The target is an AraC family transcriptional regulator from Bacillota, or possibly one domain of it: MERVVSFYVDCRAPEEVAWNLMRSWVTQNITDYKARRYIGCAPKGHHPDGDEHHSNEDIGSHEYMAQMFIFEDEGKNDTFFNADICEAPVGLFLVGDVVMNEFNDDGTIDIGTSMQKAYGVMAECLKDMGDYEFELKERPYFEEHIFSNEWFNGKGDLAGFKLWLPIRKI

The starting binder is an antibody Fv: VH: EVKLLESGPGLVQPSQTLSLTCTVSGFSSKRYIDSWVRQPPGKGLEWIAAILYNGKIFYNSALKSRLSINRDTSKSQVFLKMNSLQTEDTAIYFCTRLDFSDRLDYWGPGTMVTVSS VL: DIQMTQSPPSLSASLGDKVTITCQASQDIFVFLAWYQQKPGKAPRQLIRYADRLMLGTPSRFSGSGSGRDFSFSISNVASEDIASYYCLQALQLFTFGAGTKLEIK

In silico complex, binder last:
Amino acid sequence: MERVVSFYVDCRAPEEVAWNLMRSWVTQNITDYKARRYIGCAPKGHHPDGDEHHSNEDIGSHEYMAQMFIFEDEGKNDTFFNADICEAPVGLFLVGDVVMNEFNDDGTIDIGTSMQKAYGVMAECLKDMGDYEFELKERPYFEEHIFSNEWFNGKGDLAGFKLWLPIRKI
Amino acid sequence: EVKLLESGPGLVQPSQTLSLTCTVSGFSSKRYIDSWVRQPPGKGLEWIAAILYNGKIFYNSALKSRLSINRDTSKSQVFLKMNSLQTEDTAIYFCTRLDFSDRLDYWGPGTMVTVSS
Amino acid sequence: DIQMTQSPPSLSASLGDKVTITCQASQDIFVFLAWYQQKPGKAPRQLIRYADRLMLGTPSRFSGSGSGRDFSFSISNVASEDIASYYCLQALQLFTFGAGTKLEIK
């Protein structure tokens, strides 16, 4: 079974908090942390095709979980209470790139619209496959974060973004 | 209702080993951290050791060489041993559990340990 | 290890006053700071977690703020039942309590 280090939080701006914890942990504990896969979700989550779009400007608290894939022998001597070593998300996922070419009026990337477009493309792909259906009521979707090298030094942003949609065989 | 209760020897002599037990009842969550915290008379709180639901263990670095924390999940008990006691180890010892599911923590009433010859 | 510097060590206040206690961490602890109340002869009680989130049952006259290294705890409209010692706790790496602040009512 694949394993992850997981940081779960339930606070204001939980995405920021969880990813800051992850960055601090991996730079202390993992030699090749820049080459690893990073995924996140809201465990009691939101549907990617709805109007559910999280930002650092959300008024209330919500749950978020940041995860990174690790080998079986990693994470033994860390000091972080919030780091949970557990089984990676189980089941099948359809994974698609989120094309980050939608922009807000101020020139920043419109992540919500970009994700909705990615969902639409992935839904058409699933229809063409024929043997599978989405499992979004039963399992959360995940966001895969591809971080720039600069992000690991506390600067910079995402270099890429993927959407993991849960699926099952019919 | 969640309850924690510490038990220990009360009076011990210097150089002996302290053994404490915390018994937890009424708790149903799967994700939690158990800790021991002590408080010398008239002084502040000092965290000593922790054990997580997944078995990960942490010790106060100044005390680490003298400490051992264990648990028996089937009996809902957490144990602390402290070797080579000195009079400075005289304190009230509390056990506490933090529930990650609802973010509540629970404390026992504490048990007094006096280290005196 | 992460050090926590709490001040002041003691406060004297009149009923209805606002009081403020501060804690400074030796390194970035993000929002992993809690505030505890301990009444004489009792176990400590967590009032605030994640720097500013009140625990269930904590009166709204208590508040917390801060992130990173600098944190504050305030009681507005101090009441007689607030006579206690107050502690901050960092919960990022291991646990470290501040030295405590004793609140007395004039």

Each chain is numbered sequentially. HC and LC mark the antibody's heavy and light chains, and unprefixed residues belong to the target. The site comprises a loop carrying T79, F80 and F81, a helix presenting V17, N20 and L21, and a stretch from Y8 to R12 that is mostly strand. Both chains meet the loop, while the first LC binding loop lies against the helix. All structures and changes in binding described here are computational predictions, not experimental observations.

The first variant carries HC F100L, replacing a ring in the third HC binding loop that only grazes Y8. It ranks better than the start and is kept. The leucine has no lasting target contact, but the binding pose shifts and LC Q93 now rests against T79. Any benefit is probably indirect, with the smaller side chain letting the antibody settle differently.

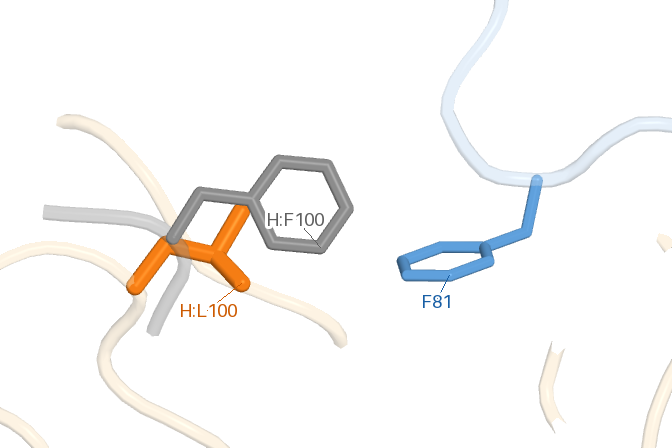
HC F100L is shown with F81, with the old side chain in gray, the new one in orange and the target in blue. Dashes in these pictures mark polar contacts in a single prediction; the description keeps to bonds found in a majority of the models.

LC R53L replaces an arginine that brushes D10 and C11. The ranking improves, and this becomes the best design so far. Leucine packs against C11 and R12, and elsewhere HC R31 gains contact with Y8. A compact, neutral side chain plausibly sits more easily beside R12 than a second positive charge does.

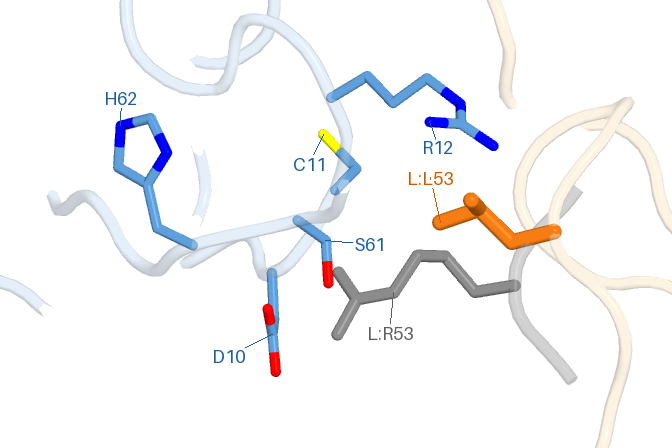
LC R53L is shown among D10, C11, R12, S61 and H62.

In the third LC binding loop, LC F95 lies against F81, and LC F95Y adds a hydroxyl to its ring. The variant ranks about the same, so phenylalanine stays. Tyrosine preserves the packing, which may explain why it is tolerated, although hydrogen bonds from LC Q93 to Q28 and between the LC L94 and T79 backbones are lost.

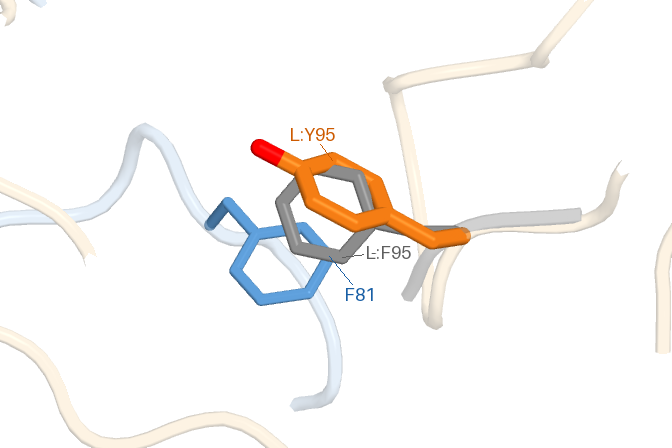
LC F95Y is shown beside F81.

The next variant combines LC L92I and LC Q93N. The leucine touches F80, while the glutamine hydrogen-bonds to Q28 and T79 and lies across T79 and F80. The pair ranks worse and is dropped. Isoleucine contacts L21 instead of F80, and the shorter asparagine keeps the loop contacts but no longer reaches Q28. Either change could account for the decline.

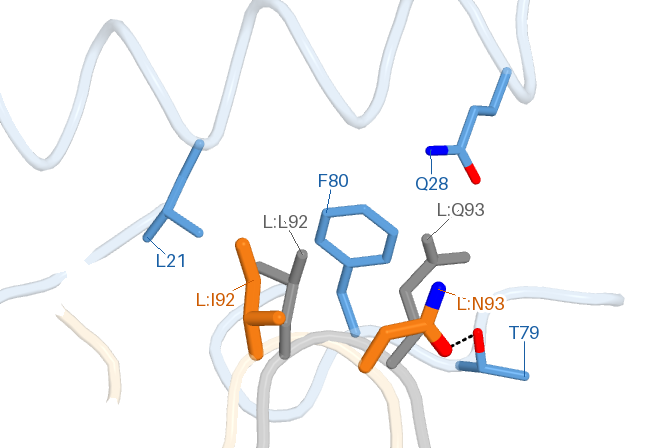
LC L92I and LC Q93N appear with L21, Q28, T79 and F80.

LC F30V and LC F32Q remove two rings facing the helix, the first touching N20 and S24, the second V9, V17 and L21. Together they rank better, and both are carried forward. Valine fits against V17, N20 and L21, glutamine touches L21 and hydrogen-bonds to N82, and LC Y50 gains contact with V9. Slimmer side chains may suit this surface, though the two contributions cannot be separated.

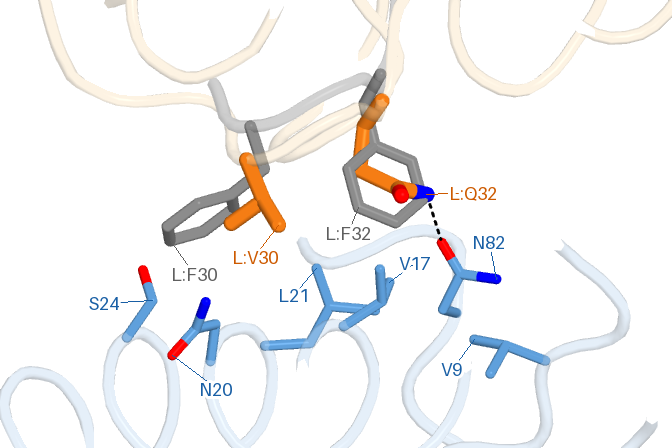
LC F30V and LC F32Q appear with V9, V17, N20, L21, S24 and N82.

HC I33L and LC F95V alter two residues that each pack against F81. This variant ranks worse than the best design so far and is set aside. Both replacements still touch F81, and contacts even form between HC K56 and D78 and between LC A91 and F81. The contacts therefore leave the result unexplained.

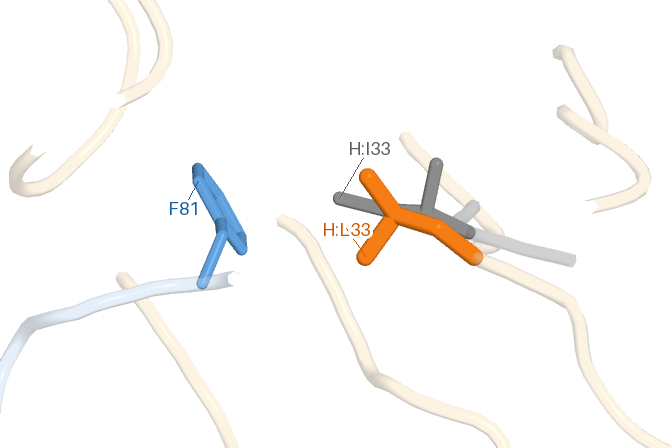
HC I33L is shown next to F81.

HC L52I changes a residue at the edge of F81, and the accompanying LC V30N replaces the valine lying on V17, N20 and L21. The result ranks far worse, and neither mutation is kept. Isoleucine makes no stable contact, asparagine only skims the helix, and LC Q93 loses its Q28 hydrogen bond and T79 packing. A polar amide probably suits the largely nonpolar helix patch poorly, but the HC mutation may share the cost.

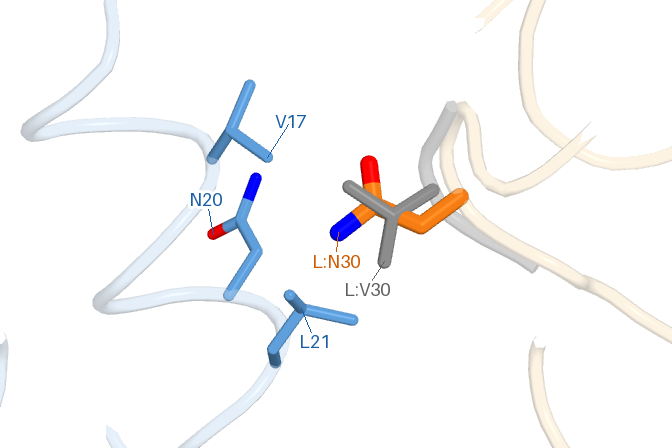
LC V30N is shown with V17, N20 and L21.

HC L52Y revisits the leucine that grazes F81, together with HC S101I at a serine lacking any consistent target contact. The combination ranks worse and is discarded. Tyrosine packs against F81 and hydrogen-bonds to its backbone, isoleucine finds no partner, and HC R31 loses Y8. A new hydrogen bond must repay the cost of stripping water from its partners, which may not happen here.

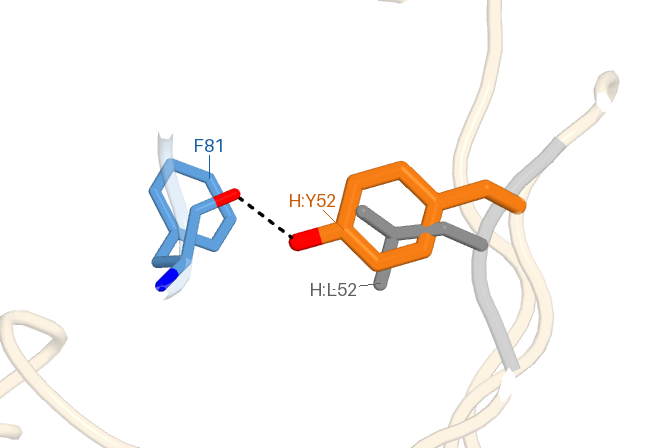
HC L52Y is drawn alongside F81.

HC F58W enlarges a ring spanning T79, F80 and F81, while LC Y50L removes one that covers V9 and C11. The variant ranks worse, so both original rings remain. Tryptophan hydrogen-bonds to the T79 backbone but gives up F80, leucine only brushes D10 and C11, and HC R31 loses Y8. Thinner packing on the loop, the strand or both is the likely cause.

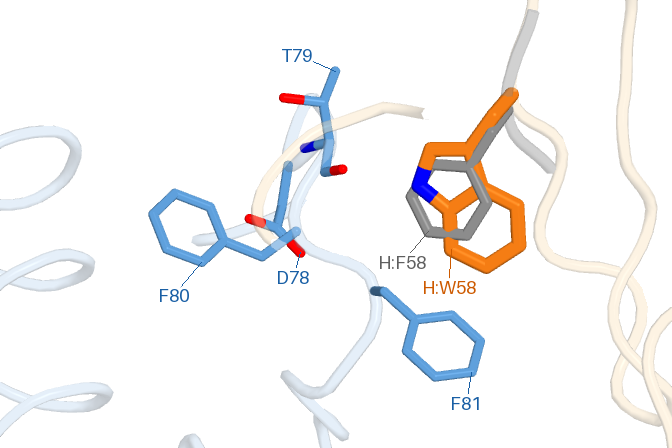
HC F58W is shown with D78, T79, F80 and F81.

HC K30Y and LC L53Y introduce two tyrosines. The lysine has no regular contact with the target, whereas the leucine rests on C11 and R12. This design ranks far worse and is not retained. HC Y30 remains unengaged. LC Y53 packs against D10 and C11 and hydrogen-bonds to D10 and the G60 backbone, but leaves R12. Packing of LC V30 on V17 and LC L94 on T79 also disappears, suggesting that the bulkier LC residue may disturb the wider fit.

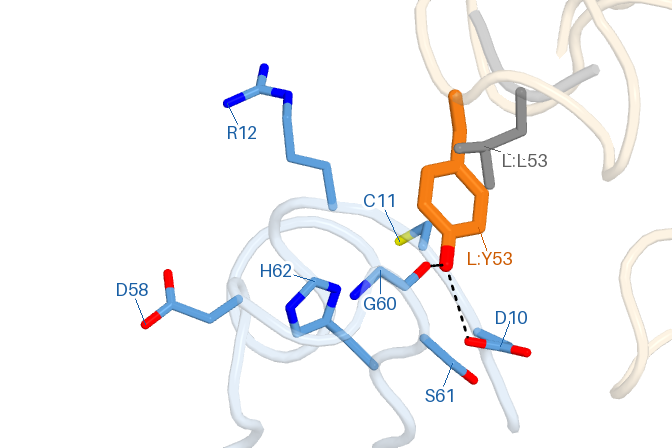
LC L53Y appears with nearby target residues including D10, C11, R12 and G60.

On its own, LC L53E puts a negative charge in place of the same leucine on C11 and R12. It ranks worse, and leucine stays. Glutamate keeps both contacts and hydrogen-bonds to the R12 backbone, while LC R49 bonds to the D10 backbone. However, LC V30 loses V17 and LC Y50 loses V9. That lost packing, or the cost of burying a charge near D10, may outweigh the added bonds.

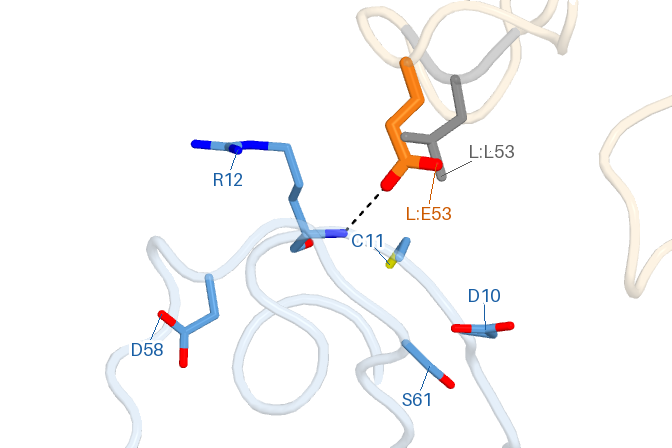
LC L53E is shown among D10, C11, R12, D58 and S61.

LC V31M lengthens a side chain that sits against V17. The mutation ranks worse and is left out. Methionine touches the same residue, so the contacts offer no clear explanation, although the short, rigid valine may simply fit this spot more economically.

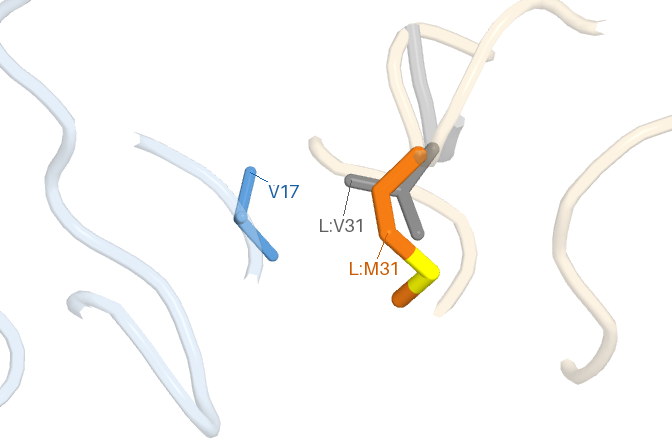
LC V31M is shown beside V17.

HC R31N replaces the arginine lying on Y8, and LC Q27Y replaces a glutamine that just reaches Q28. The ranking is essentially unchanged, and the best design so far stands. Asparagine loses Y8, while tyrosine gains a hydrogen bond to Q28 as LC Q93 loses its own. The gains and losses may cancel, or each may matter little.

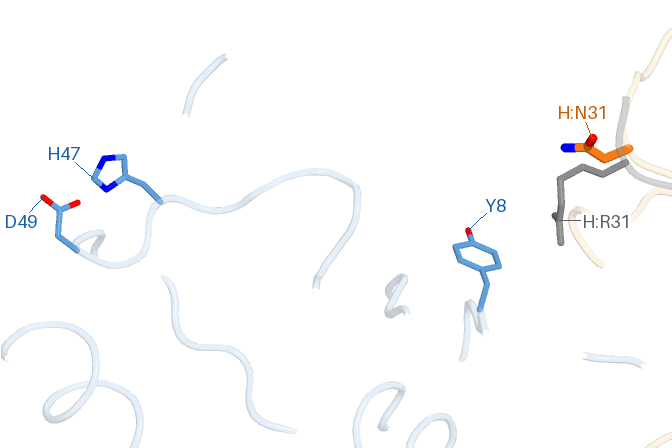
HC R31N is drawn with Y8, H47 and D49.

HC S101T modifies the serine that has no steady partner, and LC Q32M replaces the glutamine that touches L21 and hydrogen-bonds to N82. This variant ranks better, and both mutations are adopted. Threonine still does not engage the target. Methionine gives up the hydrogen bond and packs against both L21 and F81. A flexible nonpolar bridge between helix and loop is a plausible reason, though an indirect effect of the threonine cannot be excluded.

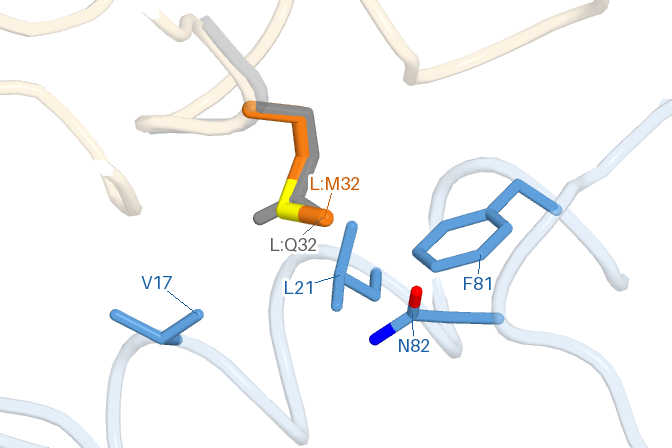
LC Q32M appears with V17, L21, F81 and N82.

HC R31K and LC F95I change residues that pack against Y8 and F81, respectively. The pair ranks about level with the best design so far and is not taken up. Lysine loses Y8, and isoleucine keeps F81, although LC M32 no longer touches it. Neither the Y8 contact nor a ring at LC position 95 appears essential.

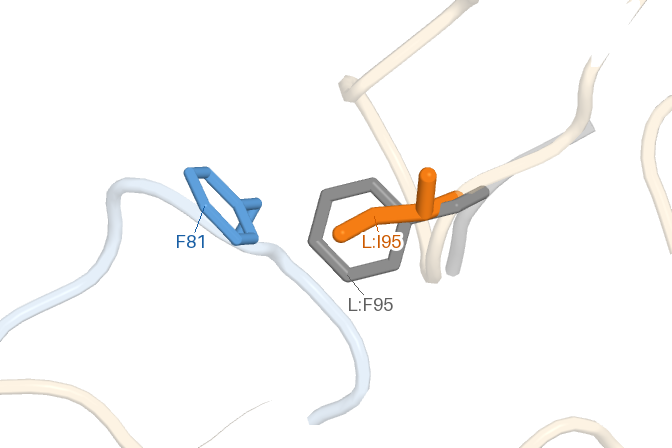
LC F95I is shown next to F81.

LC V30L enlarges the valine on V17, N20 and L21, while LC Q93H replaces the glutamine that bonds to Q28 and T79 and packs against T79 and F80. The variant ranks far worse and is dropped. Leucine loses V17. Histidine keeps the T79 hydrogen bond and the F80 contact, but loses the Q28 bond and T79 packing. One or both positions probably require a closely matched shape.

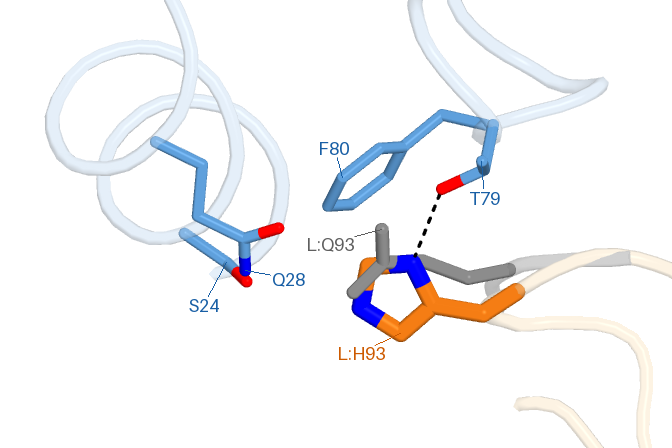
LC Q93H is shown with S24, Q28, T79 and F80.

The best design overall carries HC F100L and HC S101T with LC F30V, LC F32M and LC R53L. It ranks far better than the start, and its interface is predicted with confidence. Its sequence is: VH: EVKLLESGPGLVQPSQTLSLTCTVSGFSSKRYIDSWVRQPPGKGLEWIAAILYNGKIFYNSALKSRLSINRDTSKSQVFLKMNSLQTEDTAIYFCTRLDLTDRLDYWGPGTMVTVSS VL: DIQMTQSPPSLSASLGDKVTITCQASQDIVVMLAWYQQKPGKAPRQLIRYADLLMLGTPSRFSGSGSGRDFSFSISNVASEDIASYYCLQALQLFTFGAGTKLEIK

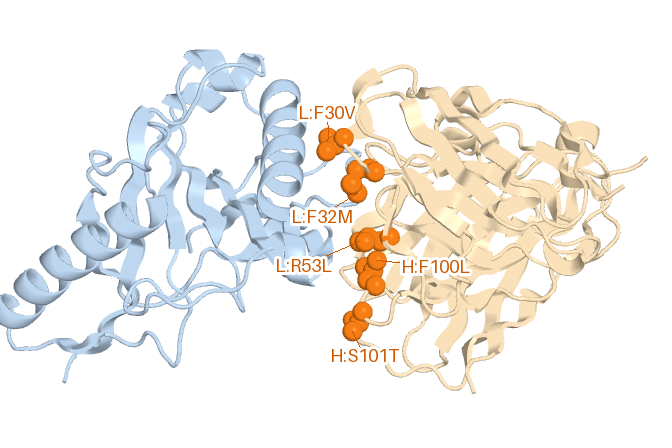
The final complex shows the target in pale blue and the binder in pale orange, with side chains that differ from the start as orange spheres.

Against this target, the predictions favor nonpolar packing around F80 and F81. HC I33, HC L52, HC F58, LC M32, LC A91 and LC F95 surround F81, while HC F58 and LC L92 cover F80. On the helix they favor small valines at LC positions 30 and 31 and a flexible methionine at LC position 32. Along the strand they favor the ring of LC Y50 and a neutral leucine at LC position 53. Polar contacts complete the modelled interface: LC Q93 bonds to Q28 and T79, HC N54 bonds to D84, and salt bridges join HC K56 to D78 and LC D52 to R12. Leucine is also preferred to phenylalanine at HC position 100, despite lacking a steady contact.

The predictions disfavor arginine or glutamate at LC position 53 and methionine at LC position 31. Less certainly, because the mutations come in pairs, they disfavor a polar or larger residue at LC position 30, a ring at LC position 53, and replacement of LC Q93. Extra hydrogen bonds are generally not favored when they come at the expense of existing packing.